# Reading a Binding Surface: Substitutions in a Minibinder Against IMP Dehydrogenase

The surface we want to cover is a patch of exposed strand edged by loops. The middle is greasy, with valines, a leucine and isoleucines. Around it sit asparagines, several acidic side chains, an arginine and a lysine. So the patch presents a hydrophobic centre and a polar, charged rim.

The target is IMP dehydrogenase from Bacillus, possibly only one domain of it, and the binder is a 64-residue minibinder. Everything here, structures and outcomes alike, is computed; nobody has measured binding.

Target sequence: GAEDTIKVTDLTEGDIVKVYNVAKDGEVKATSEAVADGGKEATIKVKDLLESTGGTVYVTVTRPNKDESSRTAVKYATEVSEALKANNIVVLNNDGEEDIVRVTGLATGDVINVYDAVTEGEKLGTATVGDKKTAVNVKIKQLGEQAGKVYVTVTKNNKLESARTAKDYIAE

Starting binder sequence: QNYEKRTVRFQNGEIYTADVVRKYKDKDGKTVYRLRLFLPDDDGIPKPLGDPNNWLDTDFIFVD

In the starting model, the binder's W55 covers the target's V90 and L92, with binder L39 and N53 also against L92. Binder L56 and N54 sit on the target's I170. At the rim, binder E14 pairs with the target's R102, and binder R34 with the target's E172. Binder P40 lies on R102, and Q11 and N12 meet the target's N87.

Each mutant is built on the best design so far. If it is predicted to be better, it becomes the new best; otherwise its substitutions are dropped.

## L39Y/W55I

The L39Y/W55I change is predicted to hurt binding, and badly. In the parent, binder L39 packs against the target's L92 and R102, while W55 spans V90 and L92. With both replaced, the model no longer gives a trustworthy complex. Isoleucine is much smaller than tryptophan, so lost hydrophobic cover is a plausible reason, but the two substitutions can't be separated.

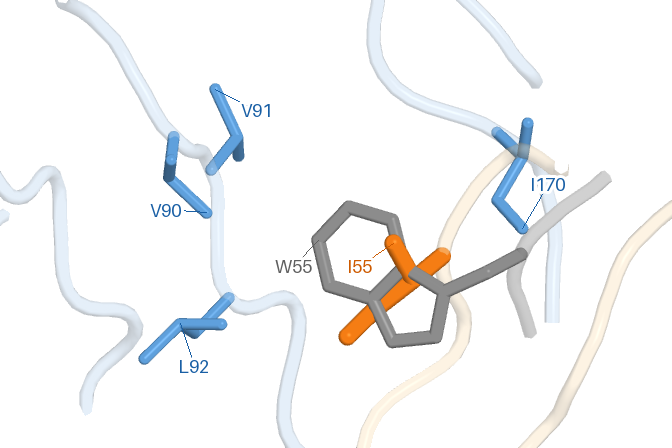
Close-up of W55I with the target's V90, V91, L92 and I170; the old side chain is gray, the new one orange and the target's residues blue. Only one of the repeated predictions is pictured each time, with dashes for its possible hydrogen bonds; the text goes by what most predictions agree on, which may be fewer bonds.

## R34Y/D41H

Relative to the best design so far, R34Y/D41H is predicted to bind much worse. Binder R34 forms a salt bridge with the target's E172; D41, on the same strand, has no steady contact. The mutant has no reliable docked arrangement. Tyrosine carries no positive charge to answer E172, which may be the main loss, though D41H could contribute.

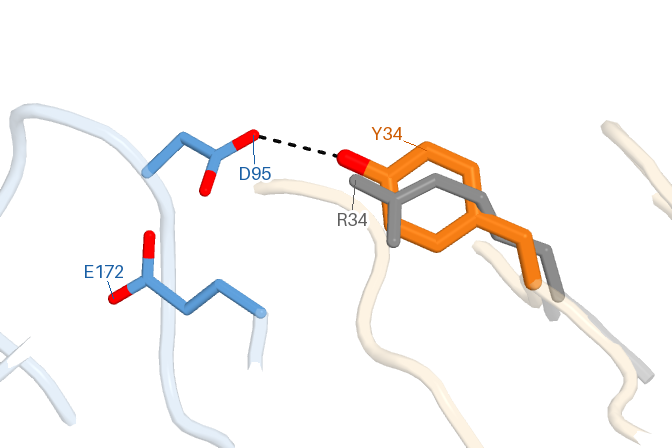
Close-up of R34Y with the target's D95 and E172.

## L37F/N53E

Binding to the target is what we examine for L37F/N53E, and the predicted result is a large loss relative to the best design so far. Binder L37 only grazes the target's L92, whereas N53 rests against it. The modelled interface becomes unreliable. A likely problem is E53, which brings a negative charge to a greasy residue with acidic neighbours, but L37F came along too.

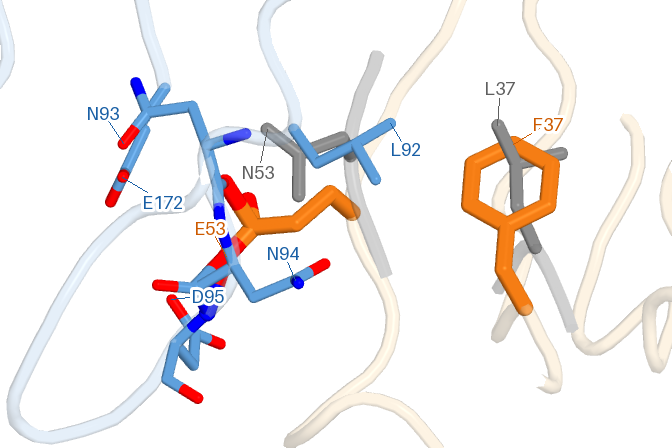
Close-up of L37F and N53E with the target's L92, N93, N94, D95 and E172.

## Q11L/E14R

The Q11L/E14R change is predicted to hurt binding severely. Binder Q11 packs on the target's N87. Binder E14 pairs with R102 and also touches T104. Neither contact can be read with confidence in the mutant. Arginine at 14 would set positive against positive, a probable source of trouble, while the share due to Q11L stays unknown.

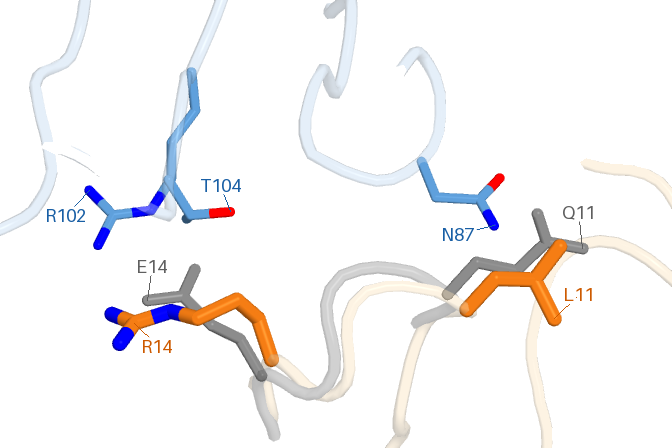
Close-up of Q11L and E14R, laid onto the earlier design's pose, with the target's N87, R102 and T104.

## D26S/L49M

Relative to the best design so far, D26S/L49M is predicted to bind better. Position 26 has no steady target contact before or after. At 49, in a binder loop, leucine brushes the target's I100 and N137, while methionine packs on L92. A long, flexible, hydrophobic side chain suits that leucine, so M49 may account for the gain, but D26S is not ruled out. Both substitutions are carried forward.

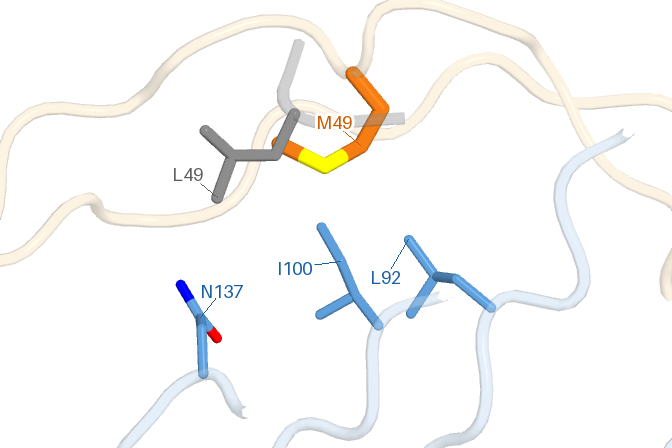
Close-up of L49M with the target's L92, I100 and N137.

## E14D

Binding to the target is what we examine for E14D, and the predicted result is a large loss relative to the best design so far. This one stands alone, so it is informative. Binder E14 bridges to the target's R102 and packs on T104; D14 leaves no dependable interface. The charge is the same and the side chain is one carbon shorter, so reach probably matters as well as charge.

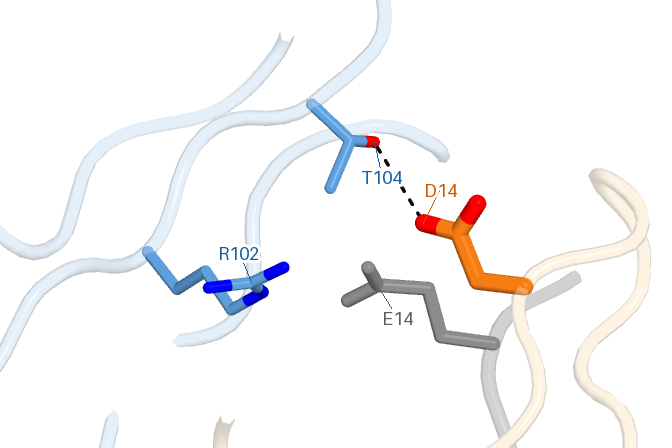
Close-up of E14D with the target's R102 and T104.

## Q11S/E14W

The Q11S/E14W change is predicted to hurt binding, again by a wide margin. Binder Q11 still starts on the target's N87, and E14 on R102 and T104. The mutant yields no convincing complex. Tryptophan has bulk but no negative charge to pair with R102, which fits the loss; serine at 11 is also shorter than glutamine, and the two effects remain tangled.

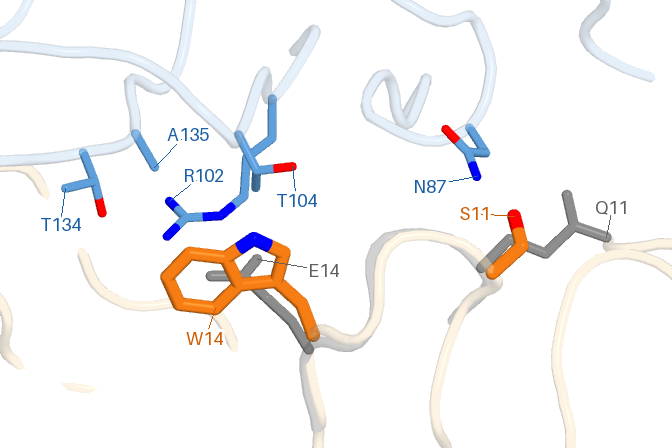
Close-up of E14W and Q11S with the target's N87, R102, T104, T134 and A135.

## G50P

Relative to the best design so far, G50P is predicted to bind better. Binder G50 lies in the loop after M49 and just grazes the target's E97. P50 has no steady target contact of its own, but next door D51 now packs on the target's N94. Proline is stiffer than glycine, so the loop may be better held for binding. That is an inference, since the direct contacts explain little. P50 is carried forward.

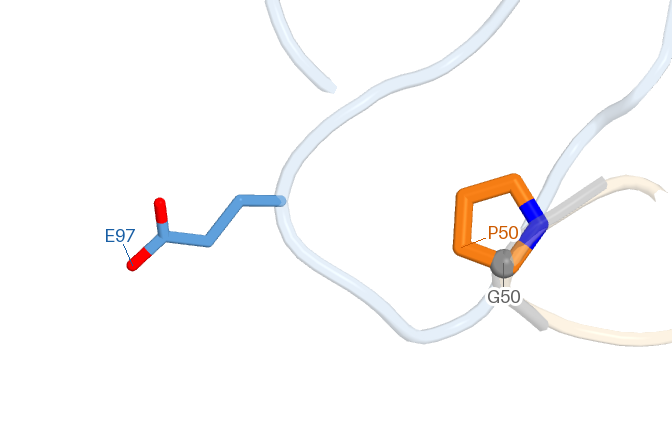
Close-up of G50P with the target's E97.

## D19E/W55Y

Binding to the target is what we examine for D19E/W55Y, and the predicted result is a loss relative to the best design so far. Position 19 has no steady contact either way. Binder W55 covers the target's V90 and L92; Y55 keeps V90, drops L92, and adds a side-chain hydrogen bond to the backbone of V91. Elsewhere, binder R34 loses a salt bridge with the target's D95, despite a few new contacts around N12, V32 and D51. Tyrosine's smaller hydrophobic surface may be the cost.

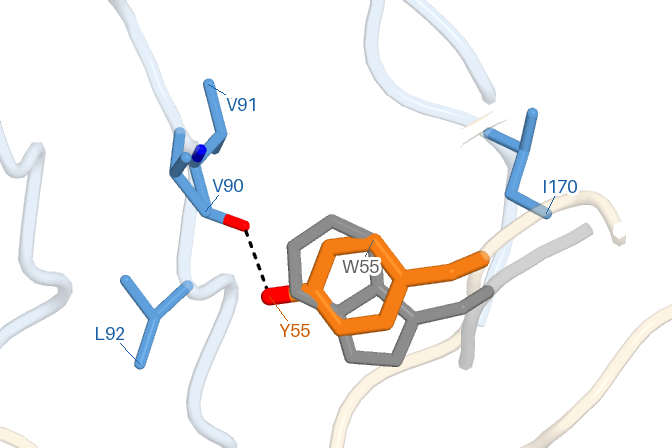
Close-up of W55Y with the target's V90, V91, L92 and I170.

## P40A

The P40A change is predicted to hurt binding, and strongly. It is a single substitution. Binder P40 packs on the target's R102, and its backbone hydrogen-bonds to N137. A40 keeps the backbone bond but loses the packing, although binder Y16 moves onto R102. Alanine is simply smaller, so lost cover over R102 is a reasonable suspect; still, these contacts don't fully explain so large a drop.

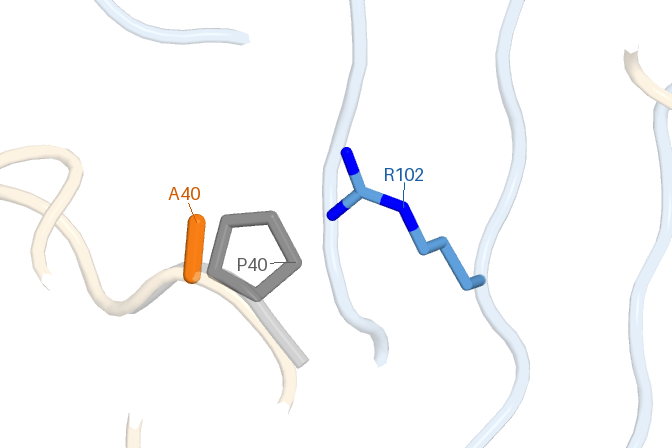
Close-up of P40A with the target's R102.

## N12S/P40S

Relative to the best design so far, N12S/P40S is predicted to bind much worse. Binder N12 shares a backbone-to-backbone hydrogen bond with the target's N87, and its side chain packs on T104. P40 has the contacts we just met. The mutant's interface can't be trusted. Serine is smaller than either residue it replaces, so lost packing is possible at both sites, with no way to divide the blame.

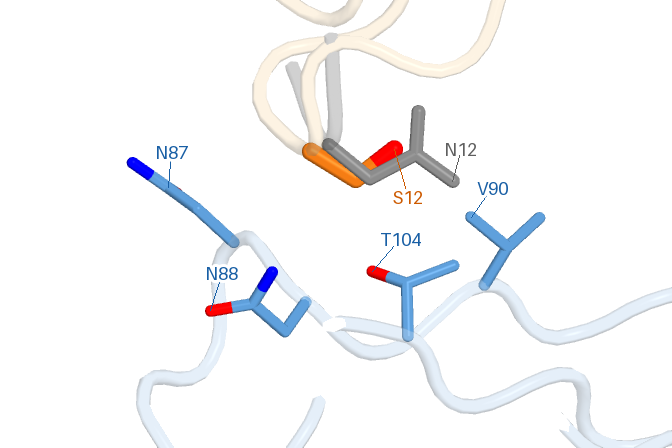
Close-up of N12S with the target's N87, N88, V90 and T104.

## W55R/L56V

Binding to the target is what we examine for W55R/L56V, and the predicted result is a large loss relative to the best design so far. Binder W55 packs on the target's V90 and L92, and L56 on I170. The model finds no firm arrangement for the pair. A charged arginine is a poor substitute for an aromatic ring over greasy residues, and valine is smaller than leucine; either could matter.

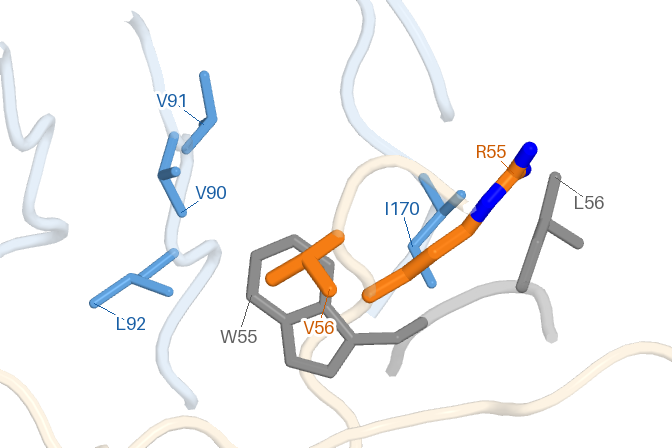
Close-up of W55R and L56V with the target's V90, V91, L92 and I170.

## V32Y/N53Y

The V32Y/N53Y change is predicted to hurt binding badly. Here the local contacts look richer. Binder Y32 packs on the target's I170, and Y53 reaches L92, N93 and I170, with a side-chain hydrogen bond to the backbone of I170. But binder R34 loses its salt bridges with both D95 and E172, and D51 loses a bond to the backbone of G96. Two bulky rings may gain local packing at the expense of charge pairing.

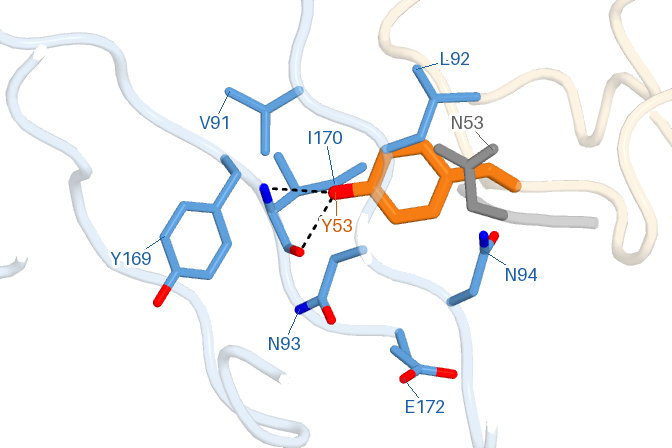
Close-up of N53Y with the target's V91, L92, N93, N94, Y169, I170 and E172.

## L39I/N53Q

Relative to the best design so far, L39I/N53Q is predicted to bind better. Binder I39 keeps the target's L92 but gives up R102. Q53 still packs on L92, adds N93, and its side chain hydrogen-bonds to the backbones of V91 and N93. There are trades: R34 loses its bridge to D95, while D51 swaps its bond to the backbone of G96 for one to D95. Glutamine's longer polar side chain plausibly helps, though L39I may share the credit. Both are carried forward.

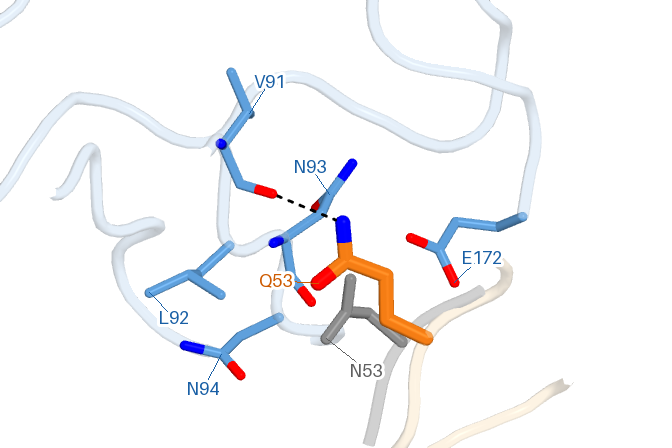
Close-up of N53Q with the target's V91, L92, N93, N94 and E172.

## V32Y/I39L

Binding to the target is what we examine for V32Y/I39L, and the predicted result is a loss relative to the best design so far. Binder Y32 packs on the target's I170, and L39 regains R102 while keeping L92. Yet Q53 loses its bond to the backbone of V91, and L56 comes off I170. Perhaps the large tyrosine displaces better contacts, but the pair doesn't tell us which substitution is responsible.

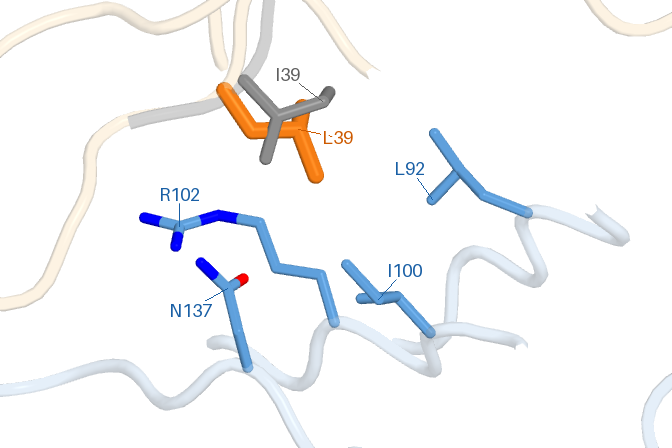
Close-up of I39L with the target's L92, I100, R102 and N137.

## Q53Y/L56E

The Q53Y/L56E change is predicted to hurt binding severely. Binder Q53 holds the backbones of the target's V91 and N93 and packs on L92 and N93, while L56 packs on I170. The mutant loses any confident interface. A negative charge at 56 is ill-suited to a hydrophobic isoleucine, a likely contributor, with Q53Y as a possible partner in the damage.

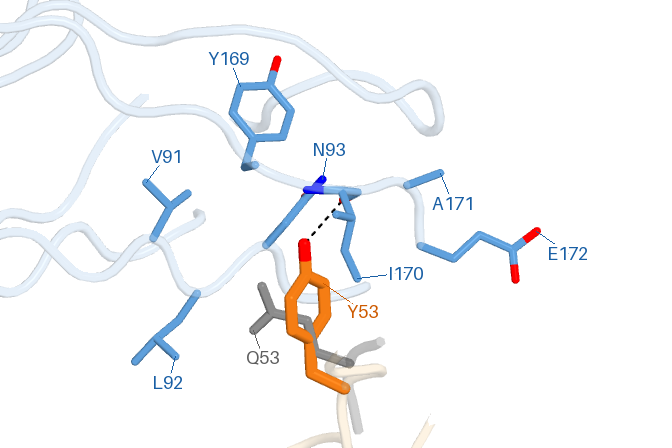
Close-up of Q53Y with the target's V91, L92, N93, Y169, I170, A171 and E172.

## D51Q/Q53N

Relative to the best design so far, D51Q/Q53N is predicted to bind about the same. Binder D51 hydrogen-bonds to the backbone of the target's D95, though its own negative charge sits close to that acid. Q51 instead packs on N94. N53, shorter than Q53, merely skims its neighbours and makes no steady hydrogen bond. Relief of charge repulsion at 51 may offset the loss at 53. With no predicted gain, neither is kept.

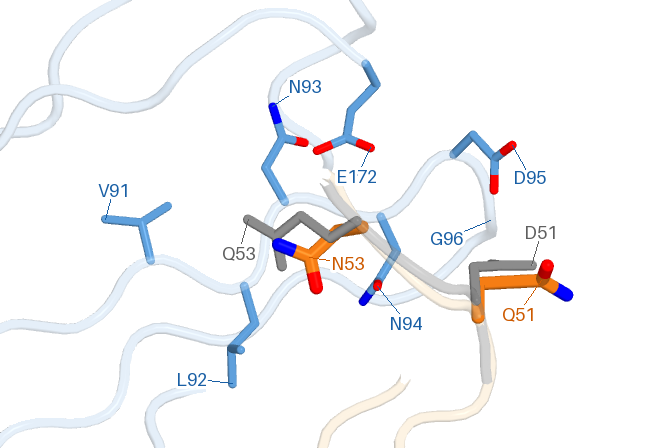
Close-up of D51Q and Q53N with the target's V91, L92, N93, N94, D95, G96 and E172.

## Q11M/L56I

Binding to the target is what we examine for Q11M/L56I, and the predicted result is a loss relative to the best design so far. Binder M11 still packs on the target's N87. I56, however, has no steady contact where L56 had I170, and R34 loses its salt bridge with E172. Isoleucine's different shape may fit I170 less well, but Q11M can't be excluded.

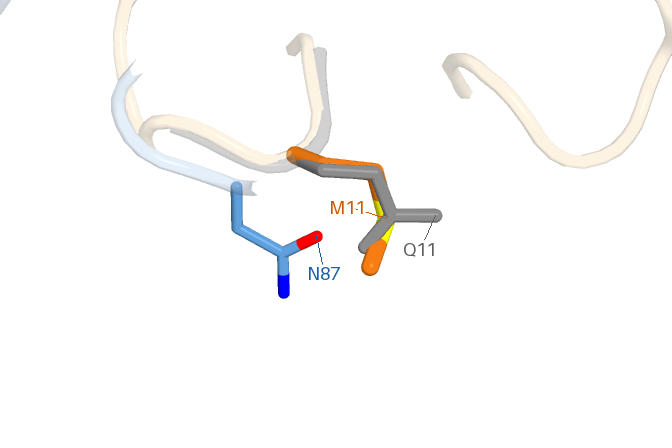
Close-up of Q11M with the target's N87.

## The overall best

The best design overall is the one carrying D26S, L49M, G50P, L39I and N53Q. It is predicted to bind far better than the start, with a confidently modelled interface.

Final binder sequence: QNYEKRTVRFQNGEIYTADVVRKYKSKDGKTVYRLRLFIPDDDGIPKPMPDPQNWLDTDFIFVD

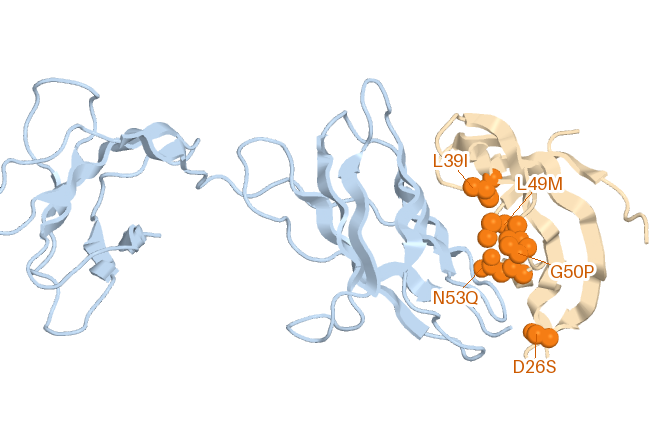
The whole final complex, with the target pale blue, the binder pale orange and the side chains that differ from the start shown as orange spheres.

## What this target wants from a binder

The predictions favor a hydrophobic centre. At binder position 55, they favor a broad aromatic: tryptophan over the target's V90 and L92 outlasts isoleucine, tyrosine and arginine, though each came with a partner. At 56, leucine on I170 is preferred to valine, glutamate and isoleucine, with the same caution. Position 39 seems to want an aliphatic residue against L92; leucine and isoleucine both give modelled complexes, and the choice between them isn't isolated. Methionine at 49 also looks useful on L92, though it arrived with D26S.

At the rim, the clearest lesson is E14. It seems to need negative charge and glutamate's length to meet the target's R102, since even aspartate alone is predicted to fail. Proline at 40 also stands on firm ground, because alanine alone is predicted to be much worse. R34 appears to matter for pairing with E172, and N12 and Q11 are best left alone near N87, though those tests were all shared.

Position 53 favors a polar, uncharged side chain. Glutamine came in with a predicted gain and asparagine is tolerated, while glutamate and tyrosine appear only in poor mutants. At 50, proline alone is predicted to help.

What to avoid, then, is charge over the greasy centre, shortened or reversed charge opposite R102, and, more tentatively, extra aromatic bulk at 32 or 53. More contacts there did not mean better predicted binding.